# Editing a nanobody against a glyoxalase-family protein

Target, a glyoxalase/bleomycin resistance protein/dioxygenase from Actinomycetota: MARMNPKLTHFAINADDVDATQAFYRAVFGWQFQDYGPPGFVQILDASGSAPIGAIQQRRQLLDDEPTRGFECTFGVDDVEAVRERVLAAGGRILMEKFTISKVGTLIAFEDPGGNPALAMEYDDDAE

Starting nanobody: EVQLVESGGGLVQPGGSLRLSCAASGFKFRFFAMAWFRQAPGKEREFVAESANSPKAYYGASVVGRFTMSRDDSKNTVYLQMNSLRAEDTAVYYCAARFGMVDFDGYDYWGQGTLVTVSS

In silico complex, binder last:
Amino acid sequence: MARMNPKLTHFAINADDVDATQAFYRAVFGWQFQDYGPPGFVQILDASGSAPIGAIQQRRQLLDDEPTRGFECTFGVDDVEAVRERVLAAGGRILMEKFTISKVGTLIAFEDPGGNPALAMEYDDDAE
Amino acid sequence: EVQLVESGGGLVQPGGSLRLSCAASGFKFRFFAMAWFRQAPGKEREFVAESANSPKAYYGASVVGRFTMSRDDSKNTVYLQMNSLRAEDTAVYYCAARFGMVDFDGYDYWGQGTLVTVSS
């Protein structure tokens, strides 16, 4: 079994109004942003302005009965299937089974026993 | 198998209206932003509208004020109400879905398209 050394690799701010939320964090934190693709999704850049660390996005619903609030976190892992099995063994549940984003990787969404949704991503630049 | 199936295209006169539908299956619909694109002959694909699980939708500059997007998560379906149609709106209209992450923010799934023709 590969050793796990996960770290936060992405966070998403789920917003009912992406433009207003972007303006708020620009004013409060001085964050830089990059439009990437169509409206309704903006990338948050690191302090150097060179790499995205997260996004502000239109709100999605990870749990069945409530909108996703707060900051949705994604953790980079070496083996997403191993993480899936550990989530279940540790009393979590799978919200979304393995899903591959082309050229990015394969991820799952899960809920911990405290009721918090989170994501794990196995990055793979060749993902199909 | 993931499917996005558009319907509702057809021939309409300038100033008229049409409502497009896109039925989605094979993925967790409420996890994805859903979008409409269009492609006229000889032109690049153009963003039309996008909506997720929130009340605000986003529109391309050429359609803002005339088109309204909505979604029904209980039916895994999105709609595009197109009003005040013009000849320039003639195109194949595509439904698309994206999960959205850092580094690459393309669309993961695409439908086959439905043709809208606006002419006298």

The site spanned target strands bearing His10, Phe41, Gln58 and the hydrophobic run Leu95, Met96, Phe99 and Ile101, along with loops around Asp16, Pro38 and Arg60. Numbering is sequential along each chain, with no antibody scheme.

All structures and outcomes here came from a prediction model, and real binding may differ. Each step was compared with the parent sequence, the best design up to that point.

## Step 1: aspartate in place of Phe104

The binder's Phe104, in CDR3, only grazed target Tyr36, Ser102 and Val104. With aspartate there, the modelled interaction was essentially unchanged, and the parent sequence stayed. The new residue's backbone hydrogen-bonded to Tyr36. The ring had probably contributed little.

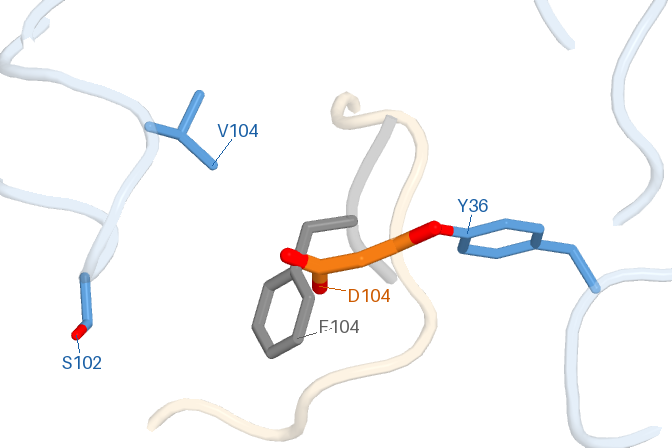
Aspartate (orange) in place of Phe104 (gray), with target Tyr36, Ser102 and Val104 in blue. The close-ups each come from a single predicted structure, whose polar contacts are dashed; the discussion ignores those that don't recur across predictions.

## Step 2: glycine in place of Val102

Val102 in CDR3 rested against target His10, Pro52 and Gly54. Glycine made a better predicted binder, which became the parent sequence. It held no lasting contact of its own, so the contacts do not explain the gain. Valine may have crowded this spot or restricted the loop's backbone.

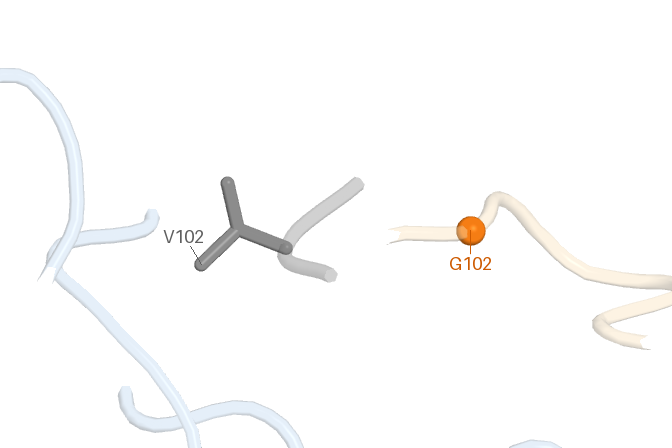
Glycine in place of Val102, with the old binder laid onto the new pose and no target residue near enough to draw.

## Step 3: serine in place of Met101

Met101 in CDR3 lay against target His10, Thr74 and Ile101. Serine weakened the modelled interaction and was dropped. It merely brushed its surroundings, and the binder's Phe31 lost its backbone hydrogen bond to target Arg60. A short polar side chain likely left methionine's space unfilled.

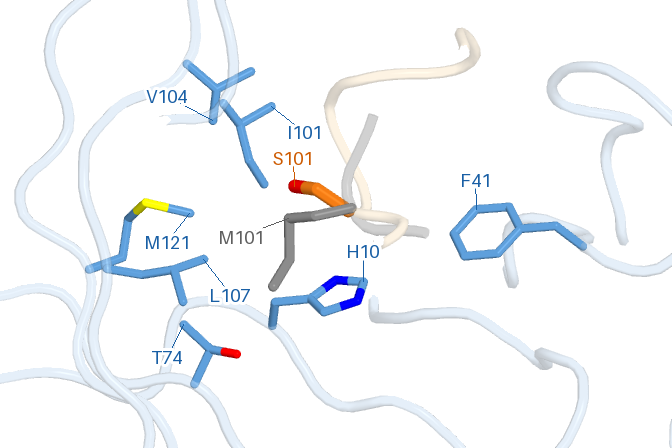
Serine in place of Met101, near target His10, Thr74 and Ile101.

## Step 4: leucine, isoleucine and tyrosine in place of Phe31, Met101 and Phe104

Phe31 in CDR1 touched target Leu62, Leu95 and Met96, and its backbone bonded to Arg60. Met101 met His10, Thr74 and Ile101, while Phe104 now leaned on Tyr36.

The combination was a poorer predicted binder and was set aside. Leucine lost Leu95 and the Arg60 bond, isoleucine added target Met121, and tyrosine shifted to target Ile101 and Val104. The losses at position 31 were a plausible cause, though no edit was isolated.

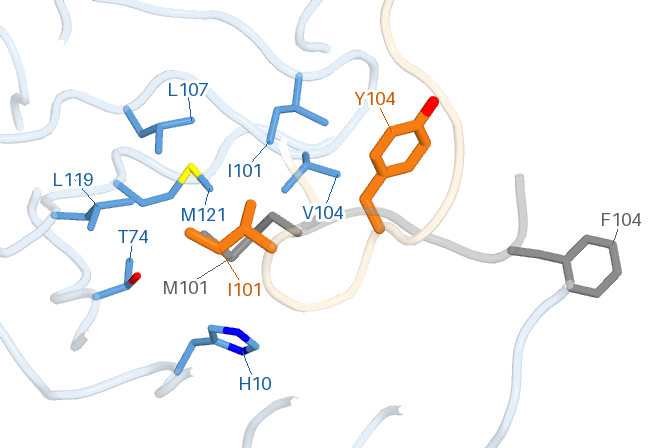
Isoleucine and tyrosine in place of Met101 and Phe104, near target His10, Thr74, Ile101, Val104 and Met121.

## Step 5: tyrosine, serine and proline in place of Pro55, Phe104 and Asp105

Pro55 in CDR2 sat against target Asp16. In CDR3, Phe104 touched target Tyr36, and Asp105 had no regular partner.

The modelled interaction got stronger, and all three edits entered the parent sequence. Tyr55 hydrogen-bonded to Asp16, Ser104 made only glancing contact, and Pro105 nestled against target Tyr36, Phe41 and Gln43. The binder's Gly102 gained a backbone bond to target His10. Proline may have stiffened the loop while covering aromatic surface, but the credit belonged to the set.

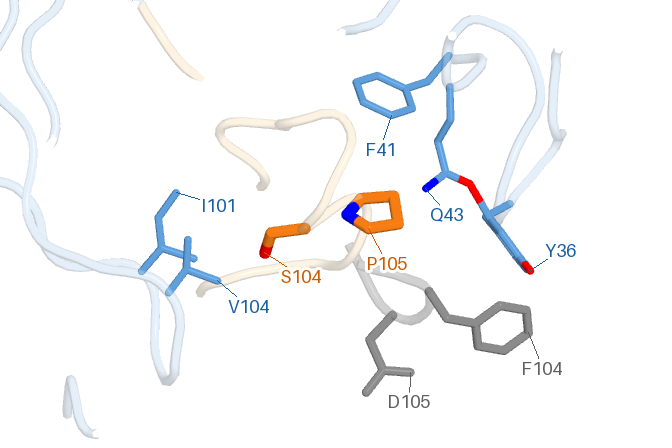
Proline and serine in place of Asp105 and Phe104, with the old binder laid onto the new pose, near target Tyr36, Phe41 and Gln43.

## Step 6: glycine in place of Tyr107

Tyr107 in CDR3 lay against target Pro38. Glycine gave a poorer predicted binder and was not kept. That contact vanished, as did the backbone bonds from the binder's Gly102 to target His10 and Gln43. Aromatic rings stack well on proline, and this one may also have braced the loop.

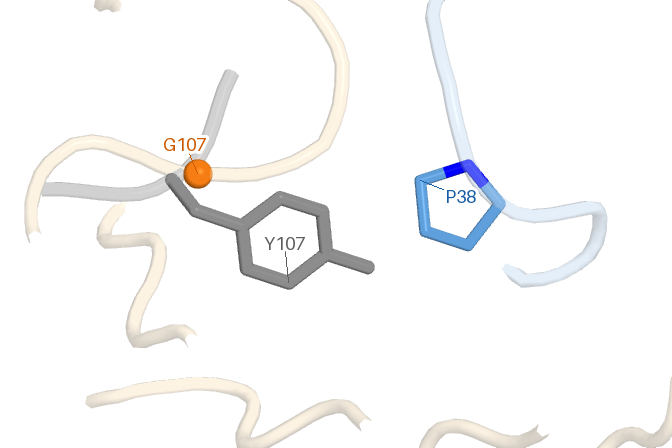
Glycine in place of Tyr107, beside target Pro38.

## Step 7: aspartate, glutamine and histidine in place of Tyr55, Arg98 and Asp108

Tyr55 bonded to target Asp16. In CDR3, Arg98 rested on target Phe41 and Asp108 on target Phe99.

Together the edits weakened the modelled interaction, so the parent sequence stood. Asp55 found no partner, Gln98 scarcely reached Phe41, and His108 moved to target Ile101. Charge repulsion near Asp16 or the loss of arginine against an aromatic ring could each have contributed.

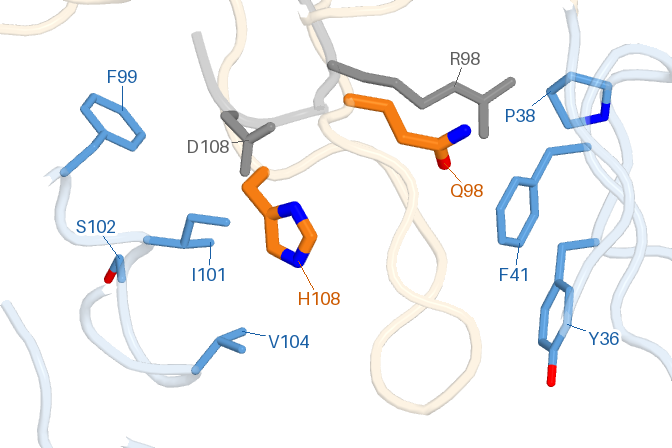
Histidine and glutamine in place of Asp108 and Arg98, near target Phe41, Phe99 and Ile101.

## Step 8: glutamine, proline and leucine in place of Phe31, Lys56 and Gly100

Phe31 occupied the target's Leu62, Leu95 and Met96 patch. Lys56 in CDR2 bonded to the backbone of target Asp16, and Gly100 in CDR3 skirted target Phe41, Gln57 and Arg60.

This was a much poorer predicted binder and was discarded. The model could not place it reliably, leaving no new contacts to interpret. Lost hydrophobic contact, a constrained CDR2 backbone and crowding at position 100 were all possible causes.

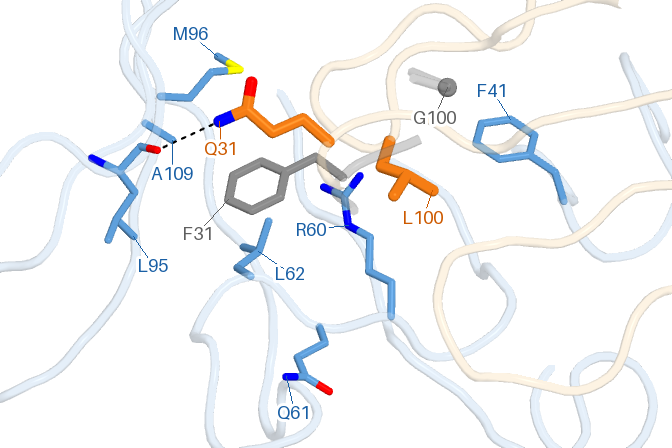
Glutamine and leucine in place of Phe31 and Gly100, near target Phe41, Arg60, Leu62, Leu95 and Met96.

## Step 9: lysine in place of Gly100

Gly100 lightly touched target Phe41, Gln57 and Arg60. With lysine, the modelled interaction got weaker, and glycine stayed. Lysine reached Phe41 and bonded to the backbone of target Gly40. However, the binder's Arg98 lost Phe41, its Glu50 lost a bond to target Gln58, and its Phe99 lost one to Arg60. The added bulk seemed to displace established contacts.

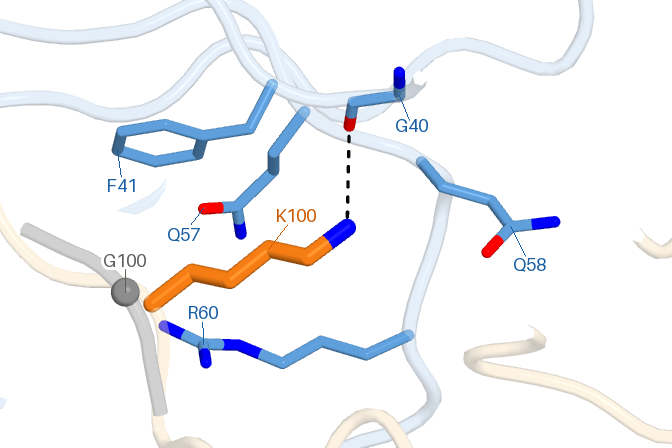
Lysine in place of Gly100, near target Gly40, Phe41, Gln58 and Arg60.

## Step 10: histidine, asparagine and valine in place of Glu50, Gly102 and Pro105

Glu50 in CDR2 hydrogen-bonded to target Gln58. Gly102 bonded through its backbone to target His10 and Gln43, and Pro105 covered Tyr36, Phe41 and Gln43.

The result was a poorer predicted binder, and none of the edits was kept. His50 touched target Pro38 instead of Gln58, Asn102 still bonded to both partners, and Val105 retained only Tyr36. The losses at positions 50 and 105 may both have mattered.

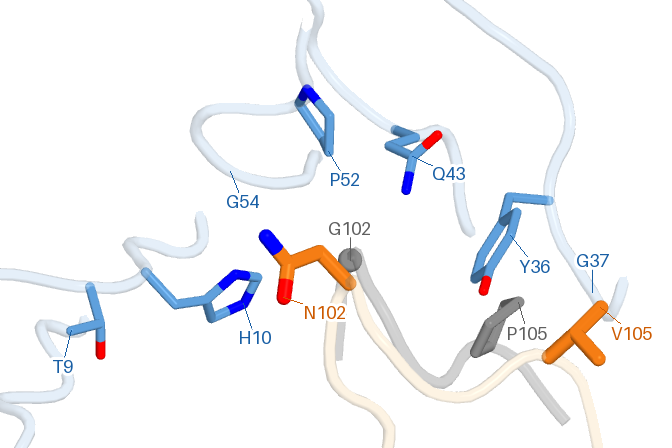
Asparagine and valine in place of Gly102 and Pro105, near target His10, Tyr36 and Gln43.

## Step 11: leucine in place of Phe99

The binder's Phe99, in CDR3, sat among target Arg60, Met96, Phe99, Leu107 and Leu119. Leucine weakened the modelled interaction and was rejected. It kept the backbone bond to Arg60, but its side chain met only target Ile101 and Leu107. Spanning this pocket apparently took a broad ring.

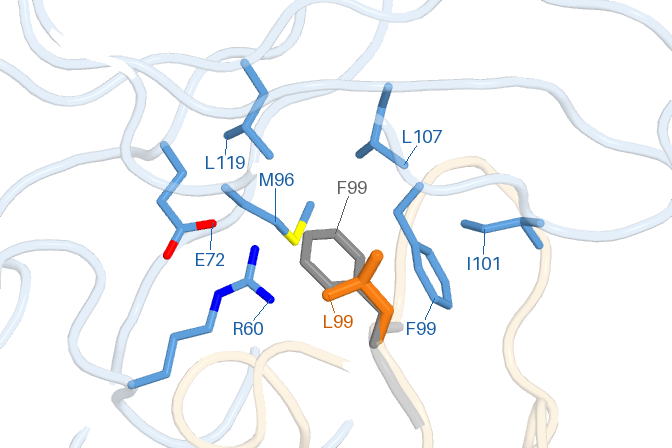
Leucine in place of binder Phe99, among target Arg60, Met96, Phe99, Ile101, Leu107 and Leu119.

## Step 12: isoleucine in place of Gly100 and Met101, threonine in place of Asp103

Within CDR3, Gly100 grazed target Phe41, Gln57 and Arg60, Met101 touched His10 and Thr74, and Asp103 brushed Pro52, Val104 and Tyr123.

The design was a poorer predicted binder, leaving the parent sequence unchanged. Ile100 met Phe41 and bonded to Arg60 through its backbone, Ile101 traded His10 for target Met121, and Thr103 settled on Pro52. The binder's Arg98 again lost Phe41, consistent with crowding at position 100, though the edits could not be separated.

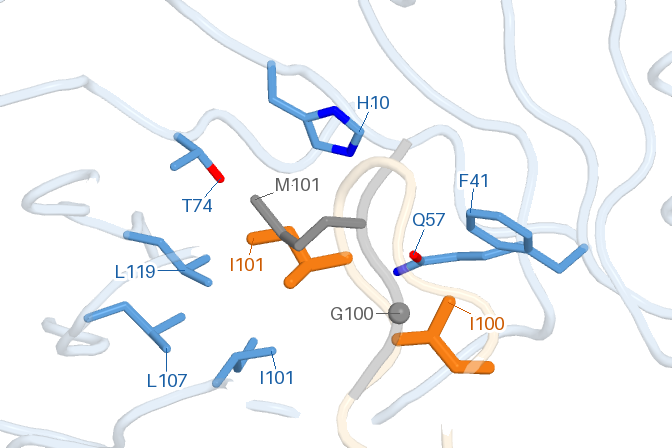
Isoleucine in place of Met101 and Gly100, near target His10, Phe41 and Thr74.

## Step 13: arginine in place of Phe31

Phe31 lay against target Leu62, Leu95 and Met96. Arginine made the modelled interaction far weaker and was dropped. Yet it formed a salt bridge with target Asp64 and bonded to the backbones of Gln61, Leu62 and Leu95. The binder's neighbouring Arg30 lost its own bonds to Gln61 and Leu62. The new arginine probably competed with it while bringing charge into a greasy patch.

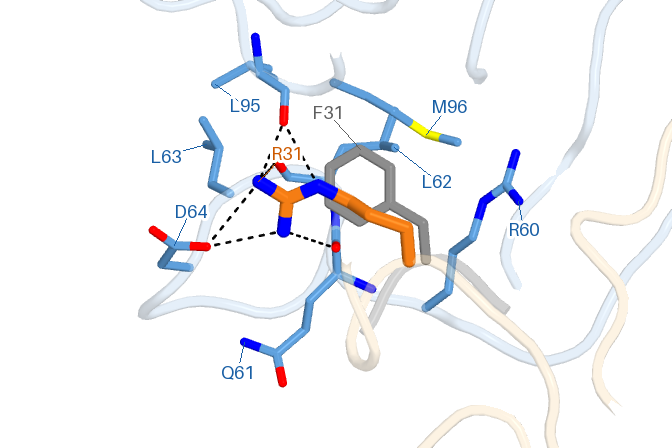
Arginine in place of Phe31, near target Gln61, Leu62, Asp64, Leu95 and Met96.

## Step 14: glutamine in place of Asp108

Asp108 rested against target Phe99. Glutamine gave a comparable predicted binder, and the parent sequence was retained. It touched the same ring, which suggested that the negative charge mattered little here.

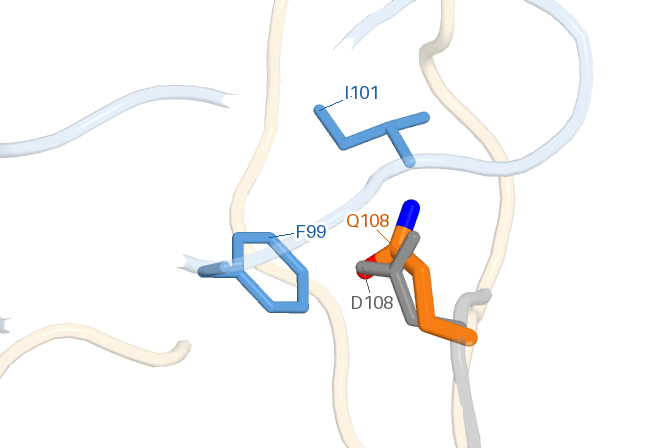
Glutamine in place of Asp108, near target Phe99 and Ile101.

## Step 15: leucine in place of Gly102

Gly102 made backbone bonds to target His10 and Gln43. The modelled interaction weakened with leucine, so glycine remained. Leucine touched target His10, Pro52, Ile53 and Gly54, but the His10 bond disappeared and the binder's Pro105 lost Gln43. As with valine, a side chain here seemed to hinder the loop's fit.

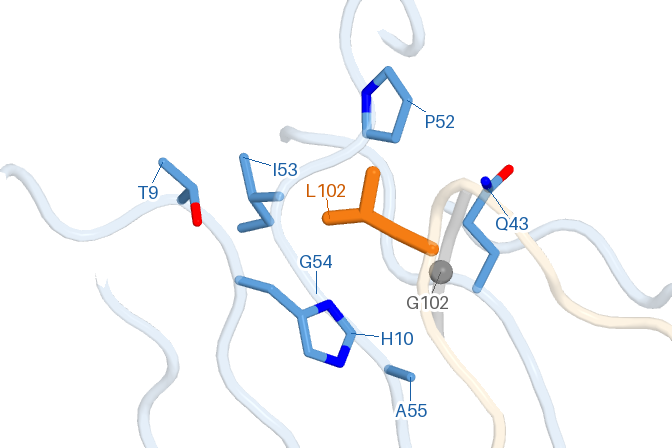
Leucine in place of Gly102, near target His10, Gln43, Pro52, Ile53 and Gly54.

## Step 16: tryptophan in place of Phe31

Phe31 contacted target Leu62, Leu95 and Met96, with a backbone bond to Arg60. Tryptophan produced a poorer predicted binder and was not adopted. It kept all of these and reached target Ala109 and Leu119, while the binder's Arg30 lost its bond to Leu62. The contacts gave no clear explanation, though the larger ring may have fitted too tightly.

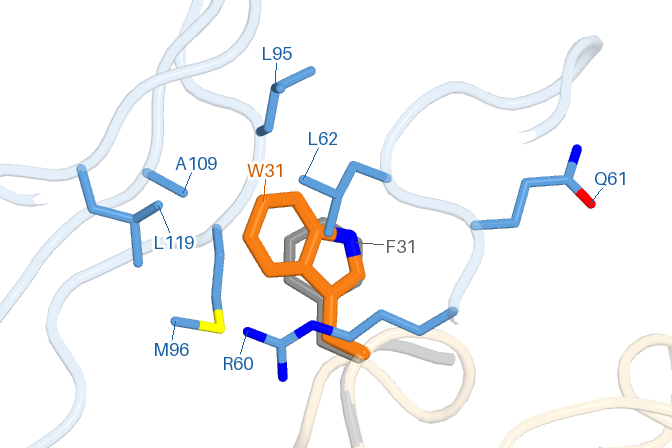
Tryptophan in place of Phe31, among target Leu62, Leu95, Met96, Ala109 and Leu119.

## Step 17: phenylalanine in place of Tyr55

Tyr55 hydrogen-bonded to target Asp16. Phenylalanine left the modelled interaction about as strong, and tyrosine stayed. The new ring had no persistent contact, so the hydrogen bond appeared dispensable.

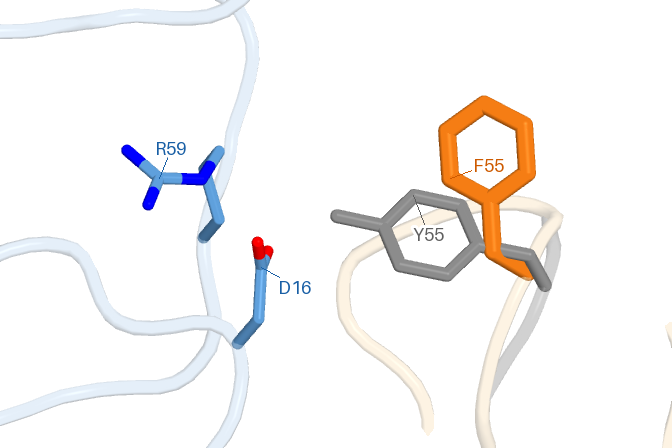
Phenylalanine in place of Tyr55, near target Asp16 and Arg59.

## The final design

The best design came from step 5 and was a far better predicted binder than the start, with a confidently modelled interface. It carried Tyr55, Gly102, Ser104 and Pro105.

Final nanobody: EVQLVESGGGLVQPGGSLRLSCAASGFKFRFFAMAWFRQAPGKEREFVAESANSYKAYYGASVVGRFTMSRDDSKNTVYLQMNSLRAEDTAVYYCAARFGMGDSPGYDYWGQGTLVTVSS

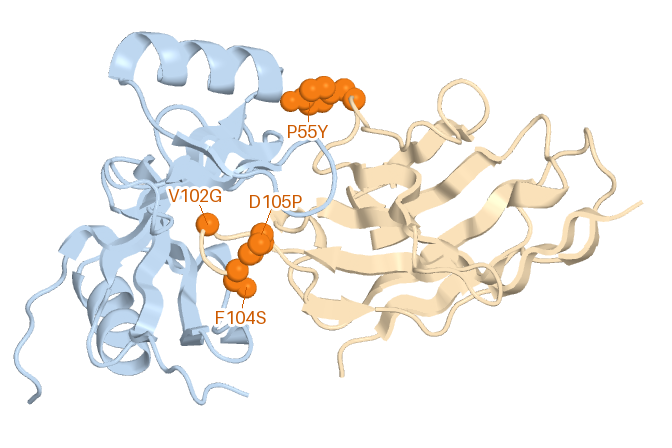
The final complex, with the target pale blue, the binder pale orange and the side chains that differ from the start as orange spheres.

## What this target wants

The predictions favored phenylalanine at binder positions 31 and 99, against the hydrophobic surface around target Met96. Position 31 did worse with either charge or a larger ring, and position 99 with leucine. They also favored methionine at 101, reaching target His10 and Thr74, and tyrosine at 107, against target Pro38.

Glycine was preferred at binder positions 100 and 102, where side chains added contacts but tended to cost existing ones. Proline at 105 suited target Tyr36 and Phe41, although it was never tested alone. Binder Arg30, Glu50 and Arg98 held target Asp64, Gln58 and Phe41 respectively, also without individual tests, while positions 55, 104 and 108 tolerated some change.

Overall, the predictions favored preserving the hydrophobic anchors and the backbone bonds to target His10, Gln43 and Arg60, and avoiding charge at position 31 or bulk at the CDR3 glycines.